# A minibinder against a Myxococcota DjlA-domain protein

The starting design was an 85-residue minibinder that laid two helices against a co-chaperone DjlA N-terminal domain-containing protein from Myxococcota. All structures and binding effects here came from computation, and none should be taken as an experimental result.

Target sequence: MNFDARLLTTFQAIHAKPSPAEASAIIDVARLAAAADKRSDIAETMVLIGISHMICEMAGIQDLDLSHKIDANRLLSIGEHLVPNGARELAFACAYLVVFQDLDLTPEEKQLIDALPGALVLDPDRAKQLGTEMEALVRSSRG

Starting binder: NSEDAAENKAFFDAVEEEALELVEEAEEKGLSPEDELKVLLLGMAILNGVAPWRKNPSDMSKEEIERRKRKARENLERLRRVVHQ

Predicted starting complex, target first:
Amino acid sequence: MNFDARLLTTFQAIHAKPSPAEASAIIDVARLAAAADKRSDIAETMVLIGISHMICEMAGIQDLDLSHKIDANRLLSIGEHLVPNGARELAFACAYLVVFQDLDLTPEEKQLIDALPGALVLDPDRAKQLGTEMEALVRSSRG
Amino acid sequence: NSEDAAENKAFFDAVEEEALELVEEAEEKGLSPEDELKVLLLGMAILNGVAPWRKNPSDMSKEEIERRKRKARENLERLRRVVHQ
Repeated sequence: MNFDARLLTTFQAIHAKPSPAEASAIIDVARLAAAADKRSDIAETMVLIGISHMICEMAGIQDLDLSHKIDANRLLSIGEHLVPNGARELAFACAYLVVFQDLDLTPEEKQLIDALPGALVLDPDRAKQLGTEMEALVRSSRG
Repeated sequence: NSEDAAENKAFFDAVEEEALELVEEAEEKGLSPEDELKVLLLGMAILNGVAPWRKNPSDMSKEEIERRKRKARENLERLRRVVHQ
């Protein structure tokens, strides 16, 4: 099974059919993770685009705008739509993949990953398990 | 009872309003990138904590409501400190 098929299977096991609004919120969380380091990384941007396409396909919608500012209104929308635990877990998994794509976390990225479970109201042990699963997926893509 | 429900609604409405005002204030101030991220993460924590109560208030136990109120107060205090430092 190729990496994209394994990733899709994993995402579906977490939250099978995000609504369009859930997809938008999930991607905004992943965008926050990509912004943790001030220096833009082309590889992170390509991963974010790929994750966005997969989440949109799961939700049955076309591509989302990845350039809008995450302001107070967007935070409100995230809170209104990331209500199911599975949607919040999927948001964390996506954020993790964006920052771990090169098999390393900068101090800034680690700080964000450590704070994100609280911000998403996730069980810390479950968030750690999700992180471990995402790392295993990325490592398997290198073999 | 109806007095508790009205009091809870007033509390969570006020939490949501203050969190949004603080995030907007931080945007206008132009905080450091590190502090801006802290503001967004704290704002998200508060708003994600409030949203389930607003949608299904009758489904929560009194213990769960009080736990959410306590967490909301803690996060609001942290957010105020970052924005008003």

Binder helix 1 ran along target Asp71, Ala72, Leu75 and Leu76. On binder helix 2, Leu37, Leu40, Met44, Ala45 and Leu47 covered a hydrophobic surface that included target Leu32, Leu75, Leu112, Ala119 and Leu120. Further along, binder Asn48 hydrogen-bonded to the target backbone at Gly79 and Ala119. Each subsequent design was made by mutating the best binder so far, called the template, and was compared with it.

## The two contact helices

Were the binder to take on L40M+P52Q, the predicted result would be improved binding. On helix 2, Met40 kept leucine's contacts with target Leu32 and Leu75 and added Ile70, plausibly through its longer, flexible chain. Gln52 reached target Val83, whereas the proline had no steady partner. Removing a proline may also have steadied the helix, but neither mutation could be credited alone. This design became the template.

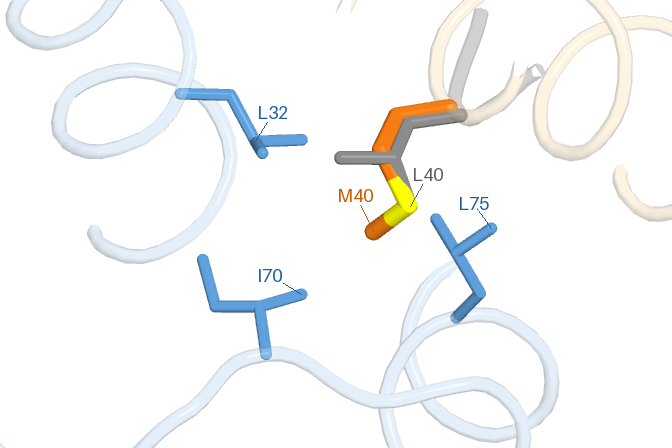
L40M beside target Leu32, Ile70 and Leu75, with the old side chain in gray, the new one in orange and target residues in blue. The close-ups each come from a single predicted structure, whose polar contacts are dashed; the text counts only contacts that most of the models share.

According to the model, E16F likely diminished binding. Phenylalanine on helix 1 lay against target Leu76 just as glutamate had, while binder Leu20, Met40 and Leu41 each lost a contact. The ring may have disturbed the fit without finding a new partner.

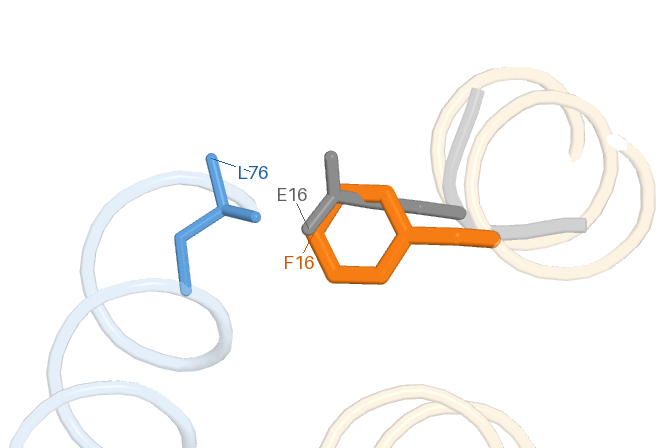
E16F beside target Leu76.

Compared with the template, E24R+M40Y produced roughly equivalent predicted binding. Arg24 stayed on target Ala72 and added a hydrogen bond to Asn73. Tyr40 retained target Leu32 and Leu75, touched Asp71, and traded packing against Ile70 for a hydrogen bond to its backbone. The new polar contacts brought no net benefit, and the template was kept.

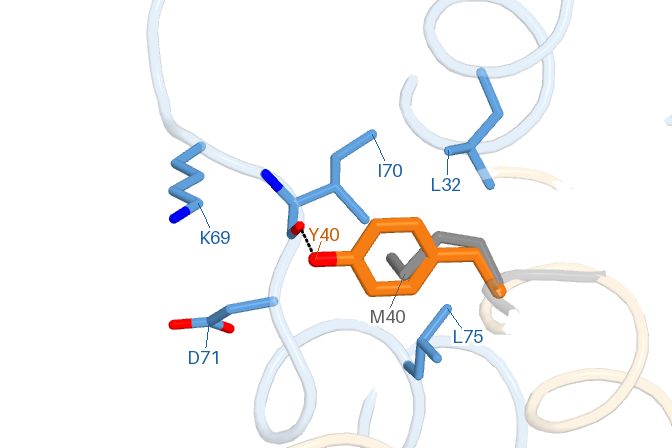
M40Y among target Leu32, Ile70, Asp71 and Leu75.

## The rim of the interface

A loop mutation, D59E, left modelled binding essentially as it was. Neither acidic side chain had a lasting contact with the target, so the extra length probably went into solvent.

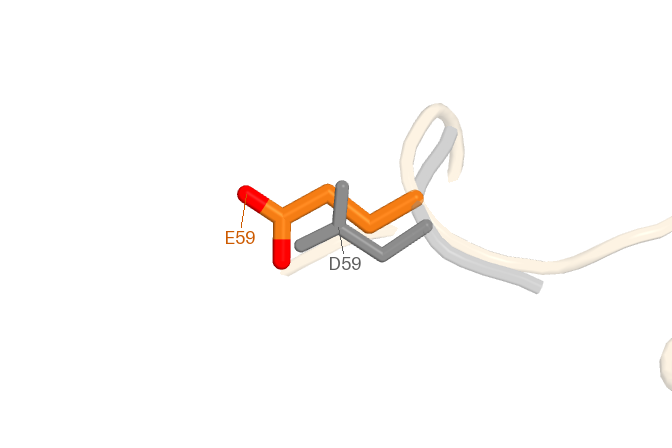
D59E, with no target residue near enough to draw.

A51W was likely a wash for predicted binding. Like alanine, the tryptophan on helix 2 rested on target Gly79, and it also reached Glu80. Binder Asn48, however, lost its hydrogen bond to the Gly79 backbone, perhaps offsetting the added surface.

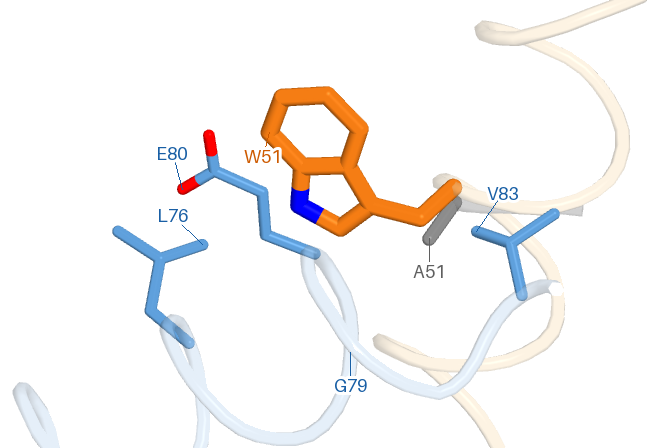
A51W near target Leu76, Gly79, Glu80 and Val83.

If the binder carried R68T, no real change in binding would be expected. Arg68, on helix 3, only grazed target Val121, so little was at stake when the shorter threonine fell out of reach.

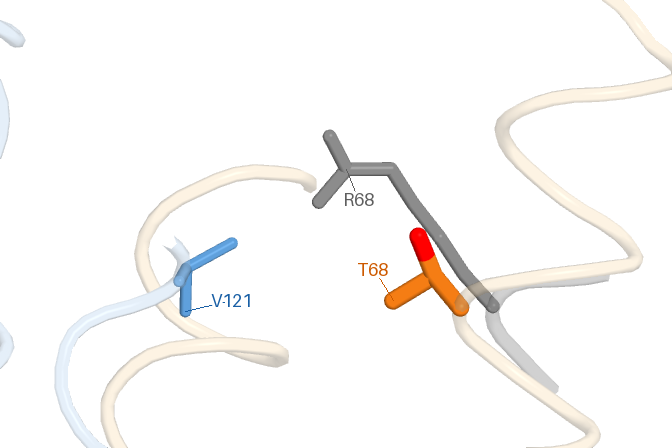
R68T near target Val121.

The model suggested that K55E had little effect on binding. Both residues leaned on target Val83 from helix 2, probably through their aliphatic stems, which would explain why reversing the charge was tolerated. None of these rim mutations was carried forward.

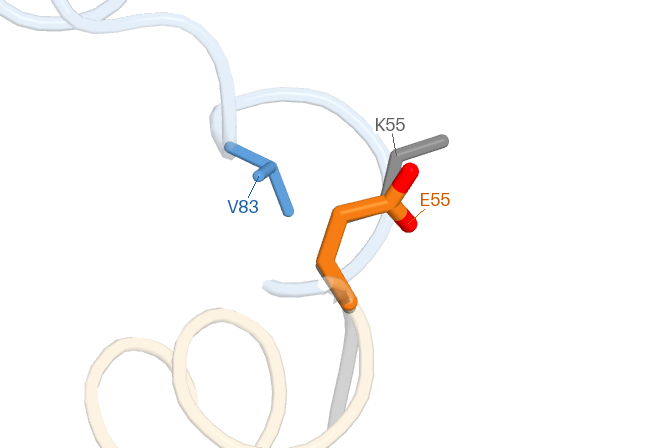
K55E beside target Val83.

## Along helix 2

Set against the template, M44Y+G49Y gave far looser predicted binding, and the model could not place the binder reliably. Met44 had nestled among target Val29, Leu75, Ala119 and Leu120, while Gly49 had just brushed Val121. A rigid ring could have crowded either spot, and the pair did not reveal which.

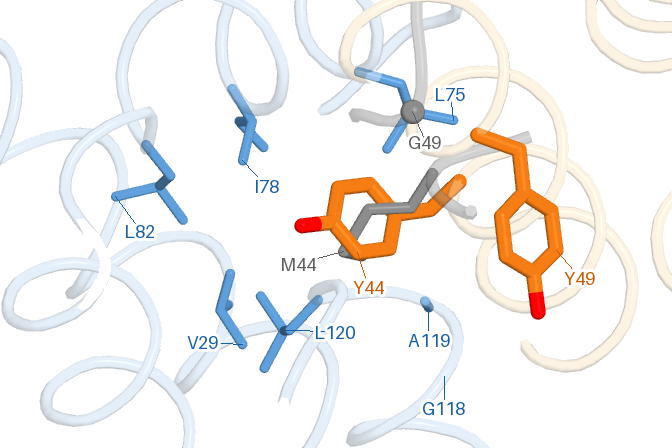
M44Y+G49Y, with target Val29, Leu75, Ile78, Leu82, Ala119 and Leu120.

A reversion paired with an aromatic swap, M40L+W53Y, left computed binding about the same. Leu40 gave up target Ile70 but held Leu32 and Leu75, and neither aromatic at binder position 53 engaged the target steadily. This hinted that Met40 was not essential to the earlier gain, although the template retained it.

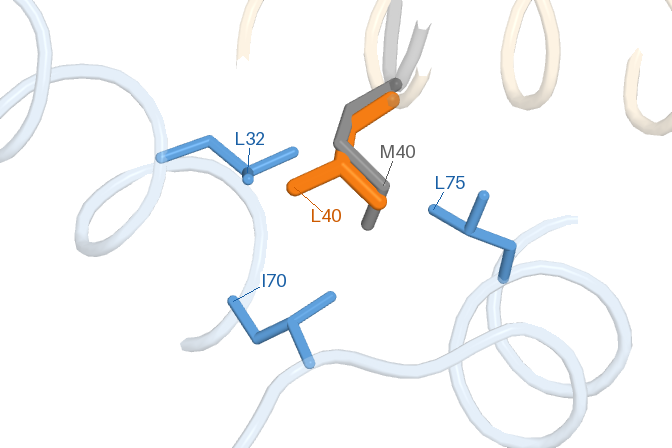
M40L among target Leu32, Ile70 and Leu75.

L37V+Q52E was likely a large setback for predicted binding. The shorter Val37 kept target Ala36 and picked up Ala35, but lost Leu112. Glu52 left target Val83 for Val121 and a salt bridge with Arg88. Lost hydrophobic packing or the cost of stripping water from a carboxylate could have outweighed that bridge. The mutations were not tested separately, and both were dropped.

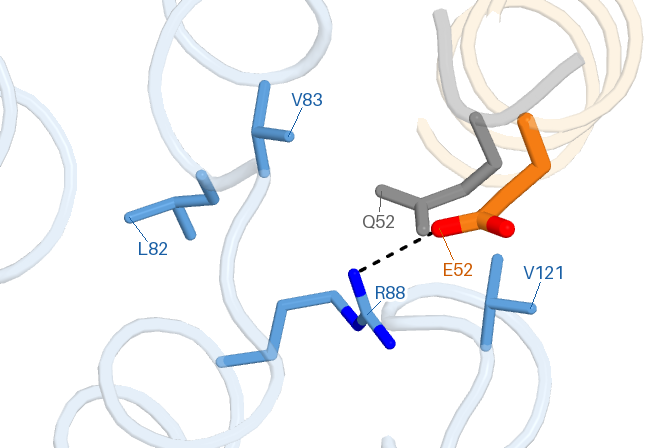
Q52E near target Leu82, Val83, Arg88 and Val121.

## The pocket between target Gly79 and Val121

Were the binder to adopt N48I, its predicted binding would improve. Asparagine had offered hydrogen bonds to the target backbone at Gly79 and Ala119. Isoleucine instead packed against target Gly79, Leu82, Arg88, Leu120 and Val121. Filling this largely nonpolar pocket appeared to be worth more than bonding to its edges. The design became the new template.

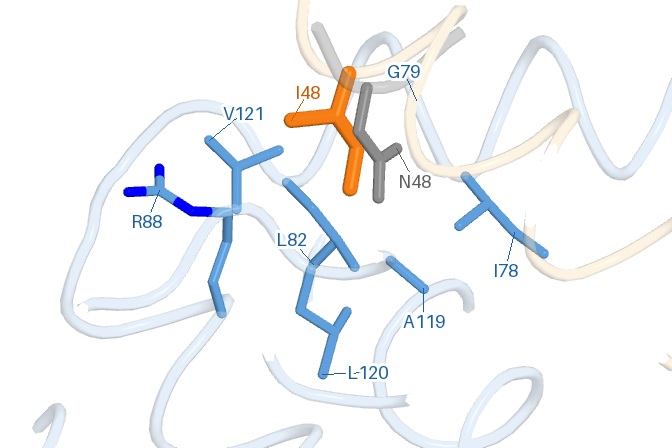
N48I among target Gly79, Leu82, Arg88, Ala119, Leu120 and Val121.

By the model's account, I48K+W53Y likely diminished binding severely, and no trustworthy pose emerged. Since W53Y had been tolerated in another pairing, lysine was the likelier cause. It would have put a positive charge where isoleucine had packed, close to target Arg88.

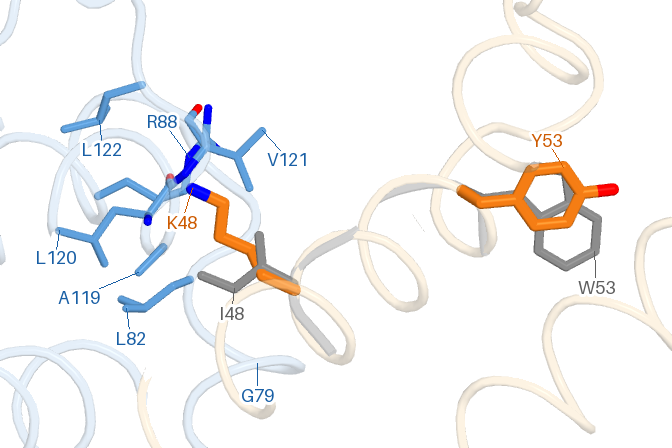
I48K+W53Y laid onto the template's pose, with target Gly79, Leu82, Arg88, Leu120 and Val121.

Relative to the template, I48T produced looser predicted binding. Of isoleucine's partners, threonine kept only target Val121. It shared the branched shape but seemed too small and polar to fill the pocket, so Ile48 stayed.

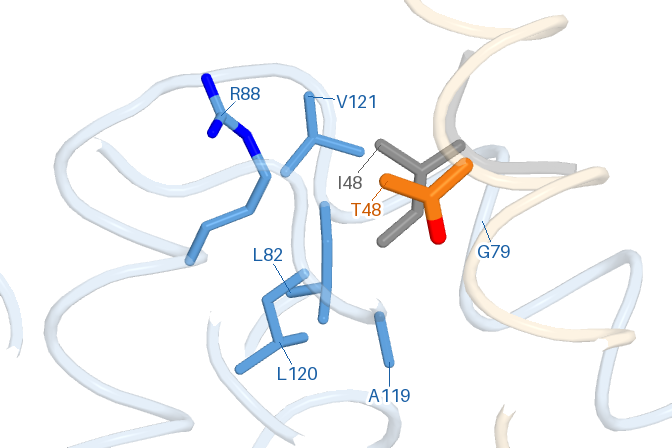
I48T with target Gly79, Leu82, Arg88, Leu120 and Val121.

## Across helices 1 and 2

A charge removal on helix 1, E24Q, left expected binding much as it was. Glutamate had rested on target Ala72, whereas glutamine hardly reached it, suggesting that this contact contributed little.

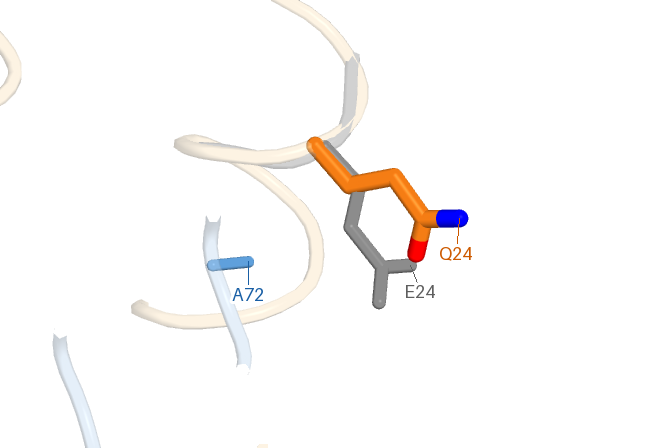
E24Q beside target Ala72.

P33M+I48V was likely a setback for modelled binding. Met33 touched target Lys38 as proline had. Val48 held target Leu120 and Val121 but lost Gly79, Leu82 and Arg88, and binder Ala45 lost a backbone hydrogen bond to target Ala119. New hydrogen bonds from binder Gln52 to target Arg88 and the Val83 backbone did not rescue the design. An underfilled pocket would fit the threonine result, though a role for Met33 could not be excluded.

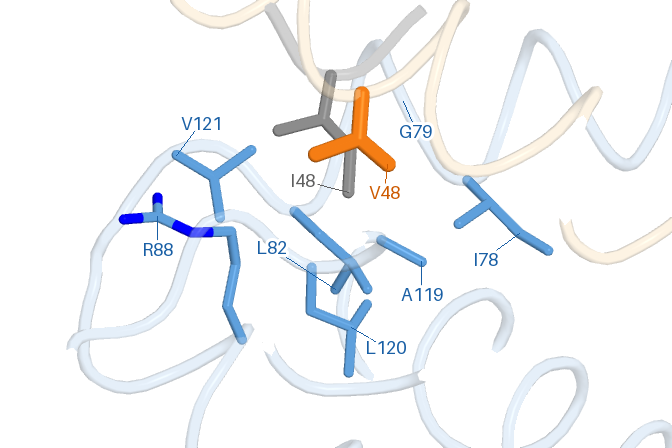
I48V with target Gly79, Leu82, Arg88, Leu120 and Val121.

Were L41W introduced, predicted binding would be about unchanged. On helix 2, leucine had touched only target Ala119, while tryptophan also spread across Leu32, Leu112, Ala115 and Leu116. The contacts did not explain why this brought no gain, and Leu41 was retained.

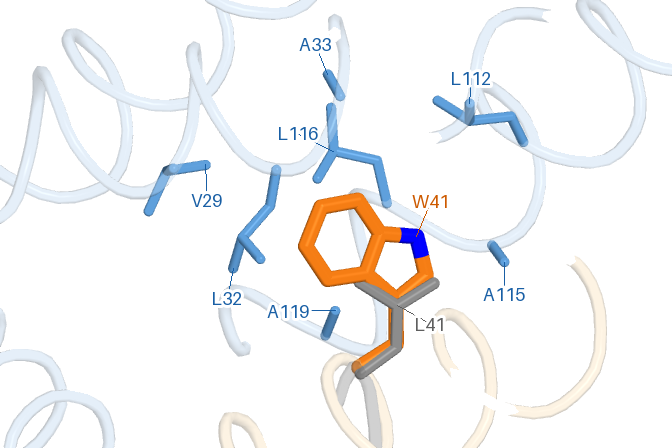
L41W among target Leu32, Leu112, Ala115, Leu116 and Ala119.

## What the target wants

The best design carried L40M+N48I+P52Q. It was predicted to bind far better than the starting design, with a confidently modelled interface.

Final binder: NSEDAAENKAFFDAVEEEALELVEEAEEKGLSPEDELKVMLLGMAILIGVAQWRKNPSDMSKEEIERRKRKARENLERLRRVVHQ

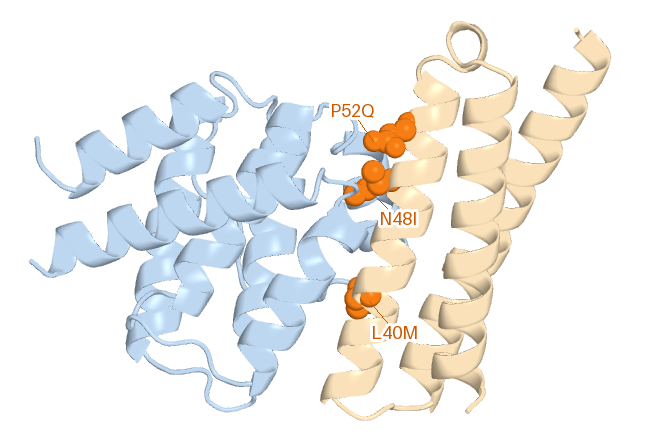
The whole final complex, with the target in pale blue, the binder in pale orange and the side chains at L40M+N48I+P52Q as orange spheres.

The predictions favored a hydrophobic face on binder helix 2, formed by Leu37, Met40, Leu41, Met44, Ala45, Leu47 and Ile48, with helix 1's Leu20 and Val23 covering target Ala72, Leu75 and Leu76. The clearest preference was at binder position 48, for a nonpolar side chain large enough to reach from target Gly79 and Leu82 to Val121. Isoleucine there outperformed asparagine and threonine, as well as the designs carrying valine or lysine.

Binder position 40 accepted methionine, leucine or tyrosine in the combinations tried, and position 41 accepted tryptophan. Gln52 belonged to an improving pair, while positions 24, 51, 53, 55, 59 and 68 tolerated the changes made. The predictions argued against phenylalanine at binder position 16, tyrosines at 44 and 49 together, and Val37 combined with Glu52. Extra hydrogen bonds, a salt bridge or a larger side chain did not in themselves ensure better predicted binding.